# Recognizing a mixed hydrophobic and charged surface on RelE

A hydrophobic patch surrounded by charges poses a double problem. A binder has to cover the nonpolar surface closely, while compensating any charged group that it deprives of water. This site on the toxin RelE, from Bacilli, presents that problem on a largely helical surface, and the binder is a miniprotein of 63 residues.

Target sequence: MKKYNFDVYEKENGEAPFLEYLDSLDVKSRAKILRAITIVEDFGVHSPPGYIDHLDDGIYELRVKFSSNIFRCLYFHFSNNKYIITHGFTKKTQKTPSREITKSKEYRKDYLERKGDKDEK

Starting binder sequence: MKDLDEEFDEVLVDLALNVPAEKIMFYLNQLRRRFLGAKNPEEAREVIKYMKKEFEEERKKRQ

Predicted structure:
Amino acid sequence: MKKYNFDVYEKENGEAPFLEYLDSLDVKSRAKILRAITIVEDFGVHSPPGYIDHLDDGIYELRVKFSSNIFRCLYFHFSNNKYIITHGFTKKTQKTPSREITKSKEYRKDYLERKGDKDEK
Amino acid sequence: MKDLDEEFDEVLVDLALNVPAEKIMFYLNQLRRRFLGAKNPEEAREVIKYMKKEFEEERKKRQ
């Protein structure tokens, strides 16, 4: 039984920042991120140490350390077991830049205004 | 005989290599759902084999 069900945020024009990020990465890095997604979906809050963290105001981070890089996927909880990945970025430092957290909050607002409406489901 | 974890990692590489970005999450969800539904390692290996064929078909469409 999976604990989290990840979906990917799409802008109104259909572009998906997370998928664009994945496309920008080499195949091995992309595969490591996909693996981490499956692990977090299986374990949720009980994921192994270092995989997930709360950043600010319901913005969470999925972290993948590979090849001296840290790949970071920001996400938020939508409803039930559904979690939405807003975008990803690569940083070698431990601390997530506040700009990325702000960007994730802006994407969350857009998502909730459009996809949170039950009339669209 | 390879370890099941190694086989799963390999199929994820195949997914990442062969499937276009817009279909990646669809196929990841299919792989995960089928893999979690497997009752034993033999069934899990059959899922991996099946999914590898699906990813190769996606590669052929891109060429």

The target's V27, A31, L34, I37 and T38 form a mostly nonpolar strip, bordered by R30, R35, E41 and D42. From the binder's first helix, D5 and D9 form salt bridges with target R35, while F8, L12, V13, L15, A16 and L17 lie along the strip and its flanking arginines. From the second helix, I24 and L28 meet target L34, M25 reaches target V8 on a strand, and R32 pairs with target E41 and D42.

All structures here are modeled, and every effect on binding is a computed estimate that no experiment has tested. Each variant is made from, and compared with, the best design so far, called the incumbent.

## L28→V

Shortening the binder's second-helix leucine by L28→V is predicted to be deleterious. Leucine spans target L34, I37 and T38, whereas valine reaches only L34. Both side chains are hydrophobic, so the cost probably lies in reduced coverage of the strip. The starting design remains the incumbent.

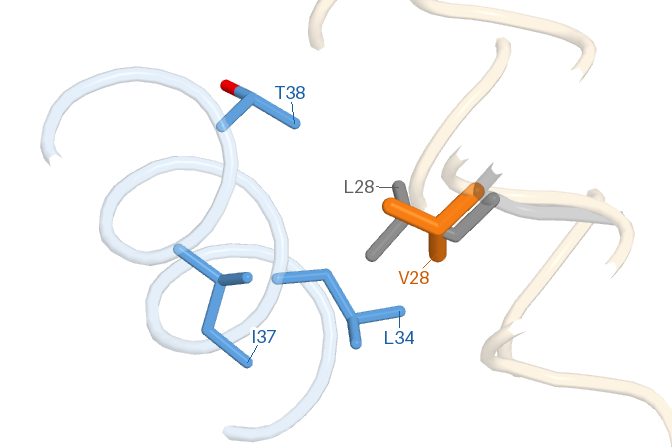
L28→V beside target L34, I37 and T38, with the old side chain in gray, the new one in orange and target residues in blue. Throughout, dashed lines are the polar contacts of just the one model drawn; the text follows the consensus of the predictions, so the two can differ.

## F8→W and L12→Y

The variant with F8→W and L12→Y in the first helix is inferior by the score and is set aside. Tryptophan rests on target R35, as phenylalanine does. Tyrosine keeps leucine's contacts with target L34 and R35, adds A31 and hydrogen-bonds to T38, while binder D9 gains a salt bridge to target K32. These added contacts do not explain the decline.

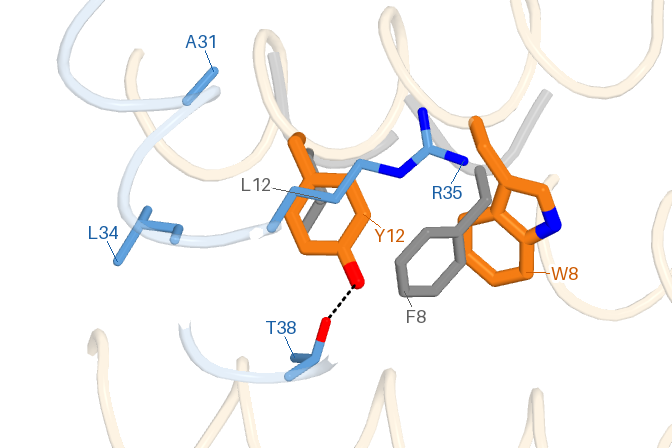
L12→Y and F8→W with target A31, L34, R35 and T38.

## F8→A and M25→H

With F8→A and M25→H, one in each helix, computed binding goes down sharply. The incumbent's F8 covers target R35 and its M25 touches target V8, but the variant cannot be placed reliably on the target. Nonpolar packing may suffer at either position.

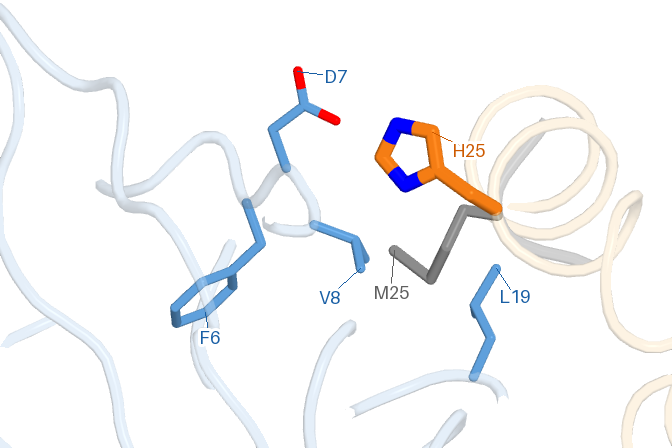
M25→H with target F6, D7, V8 and L19.

## L12→W

On its own, L12→W is expected to reduce affinity greatly. The leucine sits against target L34 and R35, and with tryptophan no dependable binding arrangement emerges. The rigid indole is plausibly too large for this central location.

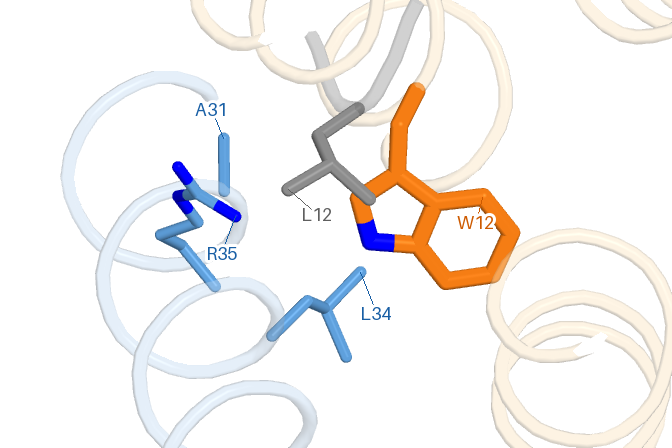
L12→W laid onto the incumbent's pose, beside target A31, L34 and R35.

## D9→L

The first-helix edit D9→L is predicted to be harmful. Aspartate's salt bridge to target R35 gives way to leucine packing against target K32, and binder D5 loses its own bridge to R35. A new contact between binder V13 and target V27 apparently cannot make up for the lost charge pairing.

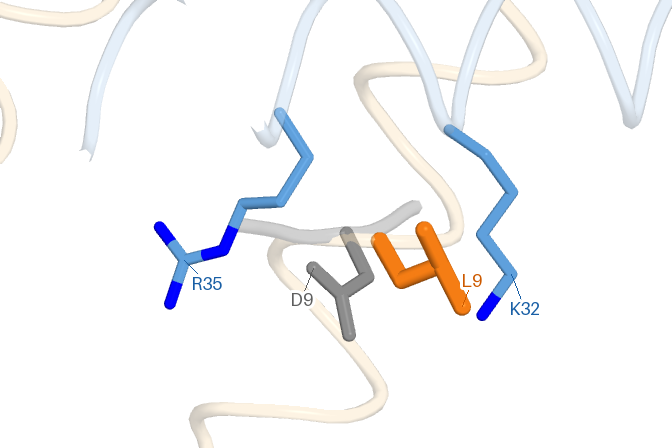
D9→L with target K32 and R35.

## V13→M and A16→Y

Combining V13→M with A16→Y gives a variant far inferior by the score. In the incumbent, both first-helix residues touch target A31, and A16 also makes a backbone hydrogen bond to target R30. Such a close approach may leave little room for larger side chains, although the variant's placement is too uncertain to show this.

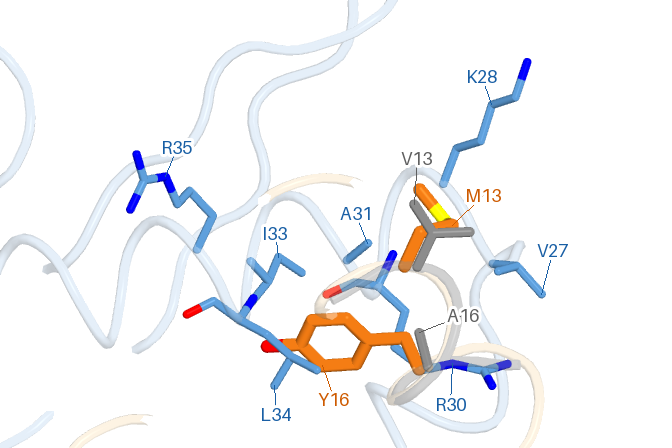
A16→Y and V13→M superimposed on the incumbent's pose, near target V27, R30, A31 and L34.

## L15→Q and R32→Q

Together, L15→Q and R32→Q are predicted to be strongly deleterious, and the model finds no convincing complex. One edit puts a polar amide where leucine meets target L34. The other removes the charge that pairs with target E41 and D42. Either could be responsible.

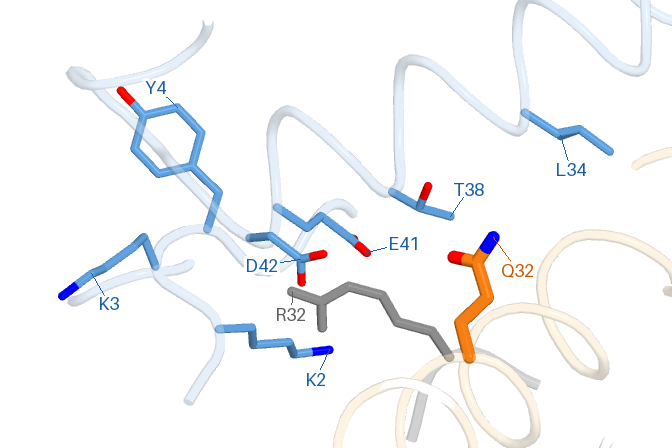
R32→Q overlaid on the incumbent's pose, with target residues including K2, T38, E41 and D42.

## F8→D and L12→E

Computed binding goes down steeply with F8→D and L12→E, leaving no trustworthy bound geometry. Acids might seem natural partners for target R35, but the original residues pack against that arginine, and binder L12 also covers target L34. Carboxylates are probably costly to desolvate here.

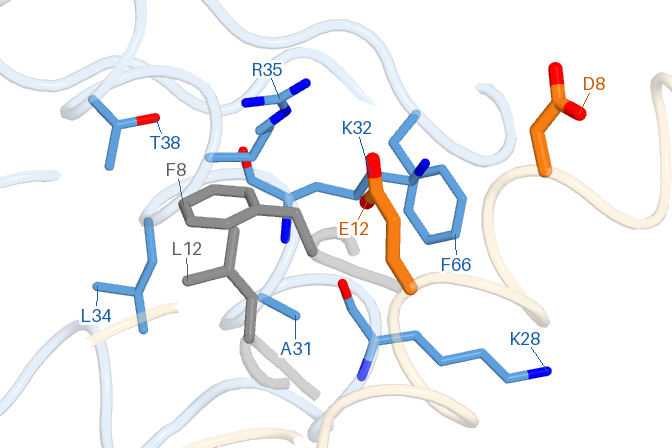
L12→E and F8→D laid onto the incumbent's pose, near target A31, L34, R35 and T38.

## F8→D

The single edit F8→D is also expected to reduce affinity severely. Again the binder has no well-defined placement, so this substitution is damaging even with L12 intact. Arginine offers a methylene chain and a flat guanidinium face, and the phenyl ring's packing against target R35 seems more useful here than another negative charge.

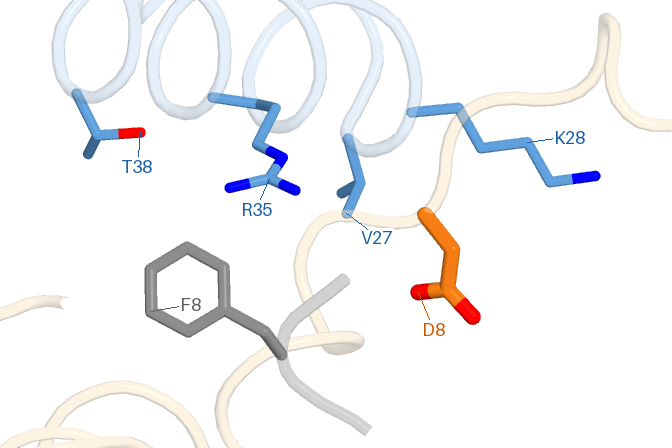
F8→D superimposed on the incumbent's pose, with target V27, K28, R35 and T38.

## L15→W

L15→W, in the first helix, is predicted to be very harmful. Leucine touches target L34, while the tryptophan variant yields no reliable model of its contacts. Excess bulk is a possible cause. The starting design is still the incumbent.

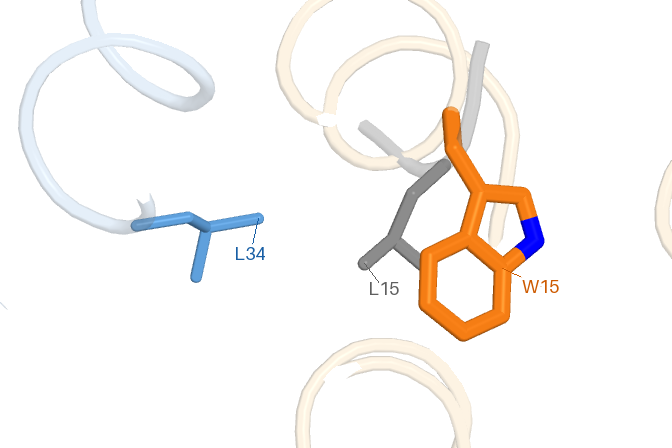
L15→W overlaid on the incumbent's pose, beside target L34.

## A21→K and G37→A

The second-helix pair A21→K and G37→A is expected to enhance affinity. Alanine at 21 only grazes target L19 and D23, whereas lysine lies against L19, E20 and D23, bringing a long, positive side chain to an acidic patch. Binder position 37 has no persistent target contact before or after, though alanine generally stabilizes a helix relative to glycine. Elsewhere, binder L12 loses its contact with target L34. The benefit cannot be assigned to either edit alone, and both pass into the new incumbent.

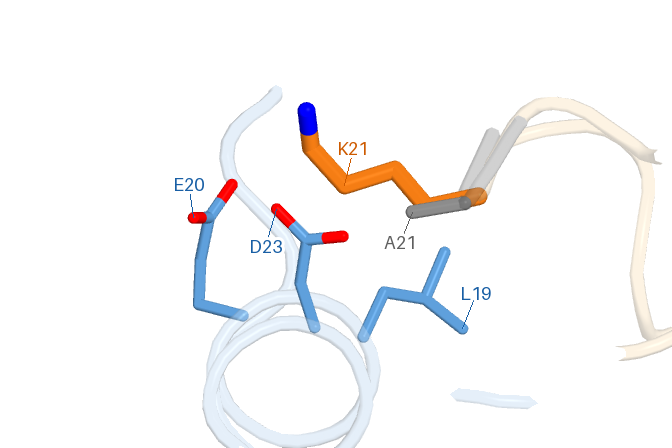
A21→K with target L19, E20 and D23.

## A16→R and R32→K

A variant carrying A16→R and R32→K is markedly inferior by the score, and its bound arrangement is unresolved. Arginine may crowd the place where alanine meets target R30 and A31. Lysine preserves the charge at binder position 32, but may not reproduce the packing on target T38 or the salt bridge to D42.

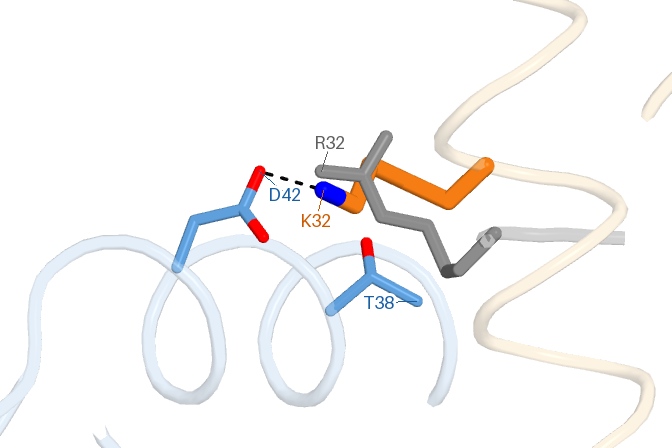
R32→K with target T38 and D42.

## I24→F

With I24→F in the second helix, computed binding goes down. Isoleucine contacts target L34, but the phenyl ring lies against target L22 and R30 instead, and binder R32 gains a contact with target K2. The exchange suggests that covering L34 is worth more than the new packing.

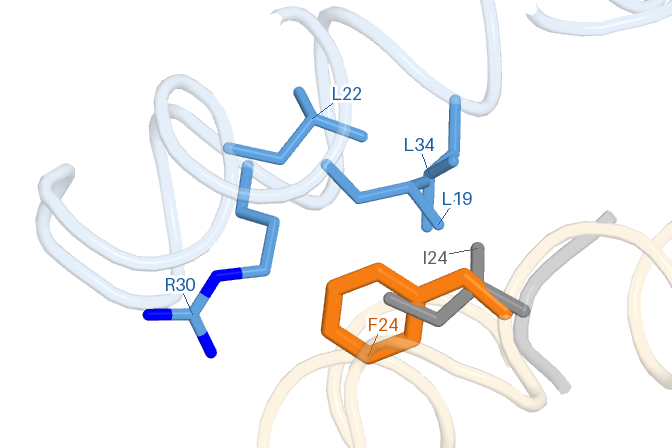
I24→F with target L19, L22, R30 and L34.

## V13→Y and L15→T

The edits V13→Y and L15→T are jointly predicted to be highly deleterious. Both original residues make only glancing contacts in this incumbent. Tyrosine settles against target V27, K28 and A31, threonine meets target L34, and binder F8 gains target T38. The contacts leave the loss unexplained, though threonine's weaker helix propensity could contribute.

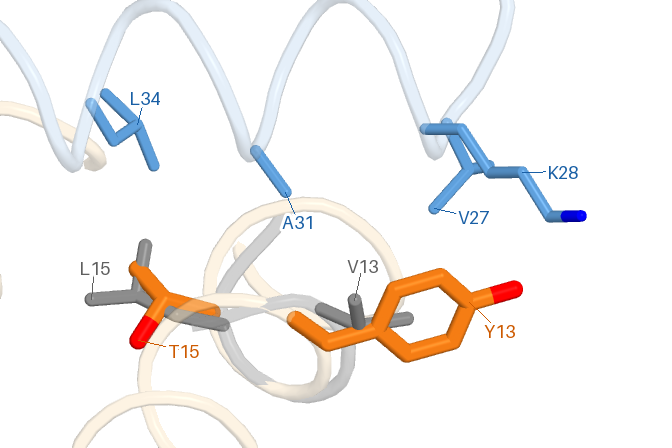
V13→Y and L15→T with target V27, K28, A31 and L34.

## K21→Y and R32→N

Pairing K21→Y with R32→N is expected to reduce affinity substantially. Tyrosine retains target L19 but loses E20 and D23. Asparagine hydrogen-bonds to the backbone of target T38, but the salt bridge to D42 is gone. Elsewhere, binder D9, L12 and L36 gain contacts with target K32, A31 and D42, respectively, while binder A16 loses A31. Removing positive charge from both acidic patches plausibly outweighs the gains.

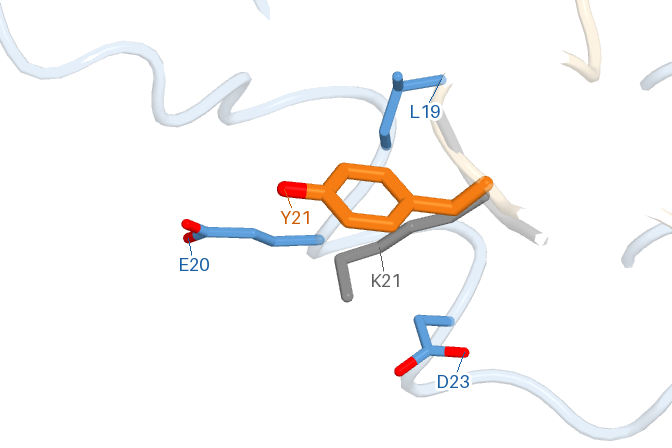
K21→Y with target L19, E20 and D23.

## L12→D and M25→I

Computed binding goes far down with L12→D and M25→I, and no credible docking geometry remains. Aspartate replaces a nonpolar partner of target R35, while branched isoleucine replaces the flexible methionine at target V8. Their separate effects are unknown.

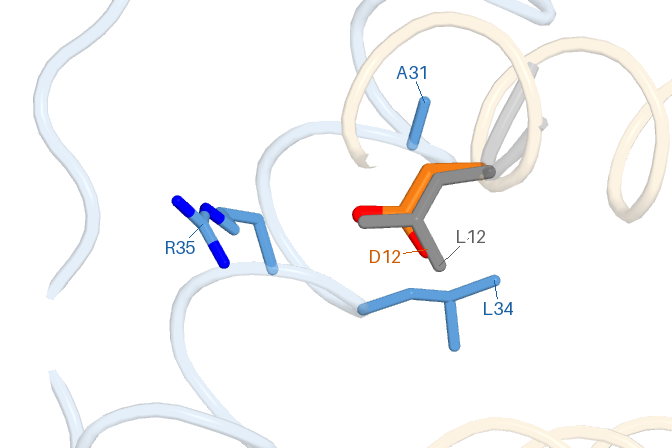
L12→D laid onto the incumbent's pose, beside target A31, L34 and R35.

## K21→N

By itself, K21→N is predicted to be strongly harmful. Asparagine still touches target L19 and D23, and even hydrogen-bonds to D23, but it no longer reaches E20. This isolated edit shows that position 21 matters to the prediction, probably through lysine's length, its charge or both.

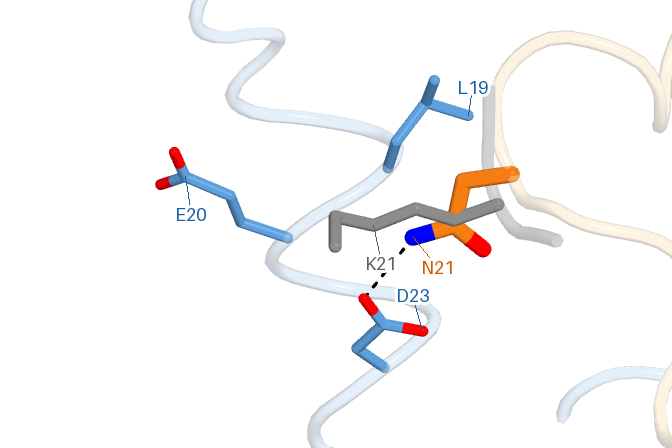
K21→N with target L19, E20 and D23.

## L17→I and I24→L

Exchanging isomers through L17→I and I24→L leaves the variant inferior by the score. Binder position 17 keeps its contact with target V27, but leucine at 24 leaves target L34 and only brushes L22. Binder L15 gains packing on L34, K21 a salt bridge to target E20, and R32 a contact with target K2. As with I24→F, the departure of position 24 from L34 may be the cost, though this pair does not isolate it. Neither edit is retained.

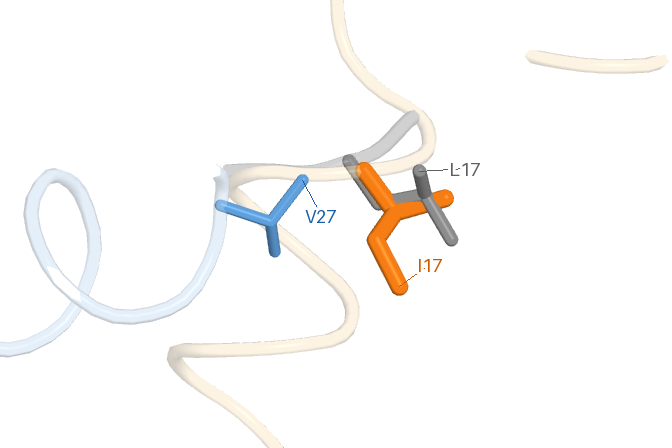
L17→I with target V27.

## R32→H

The second-helix edit R32→H is predicted to be beneficial. The incumbent's arginine rests on target T38 and forms a salt bridge with D42. Histidine fits against target K2, T38 and E41, and hydrogen-bonds to both E41 and D42. Binder L12 regains target L34 and binder L36 meets target K2, while binder K21 loses target L19. A compact, mostly neutral ring may serve the acids without placing a positive charge near K2. The edit is kept.

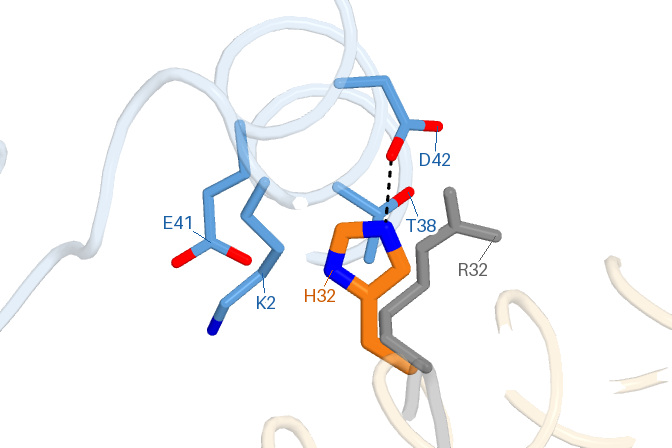
R32→H with target K2, T38, E41 and D42.

## The design with A21→K, R32→H and G37→A

The best design overall carries A21→K, R32→H and G37→A. It is far superior to the starting design by the score, and its interface is modeled with confidence.

Final binder sequence: MKDLDEEFDEVLVDLALNVPKEKIMFYLNQLHRRFLAAKNPEEAREVIKYMKKEFEEERKKRQ

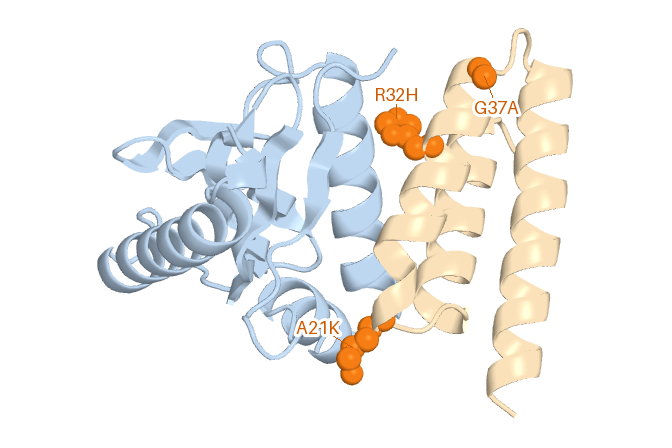
The whole final complex, with the target in pale blue, the binder in pale orange and the side chains from A21→K, R32→H and G37→A as orange spheres.

## What this target wants from a binder

The predictions favor a center of medium-sized aliphatic side chains. Binder L12, I24 and L28 converge on target L34, with L28 long enough to reach I37 and T38. Around them, binder V13, A16 and L17 cover the region of target V27, R30 and A31, and binder M25 meets target V8, although these preferences rest only on paired edits. Target R35 is best served by aromatic packing from binder F8 together with salt bridges from D5 and D9.

At the polar margins, the predictions favor lysine at binder position 21, facing target E20 and D23, and histidine at 32, hydrogen-bonding to target E41 and D42 beside K2. Alanine at binder position 37 accompanies them, with no separate evidence of benefit.

The changes to avoid, by these estimates, are tryptophan at binder position 12 or 15, phenylalanine at 24, shortening to valine at 28, an acid at 8, leucine in place of the acid at 9, and a short neutral amide at 21. Added contacts or hydrogen bonds do not by themselves raise computed binding. The favored designs keep the nonpolar center closely fitted while matching the charged groups at its edges.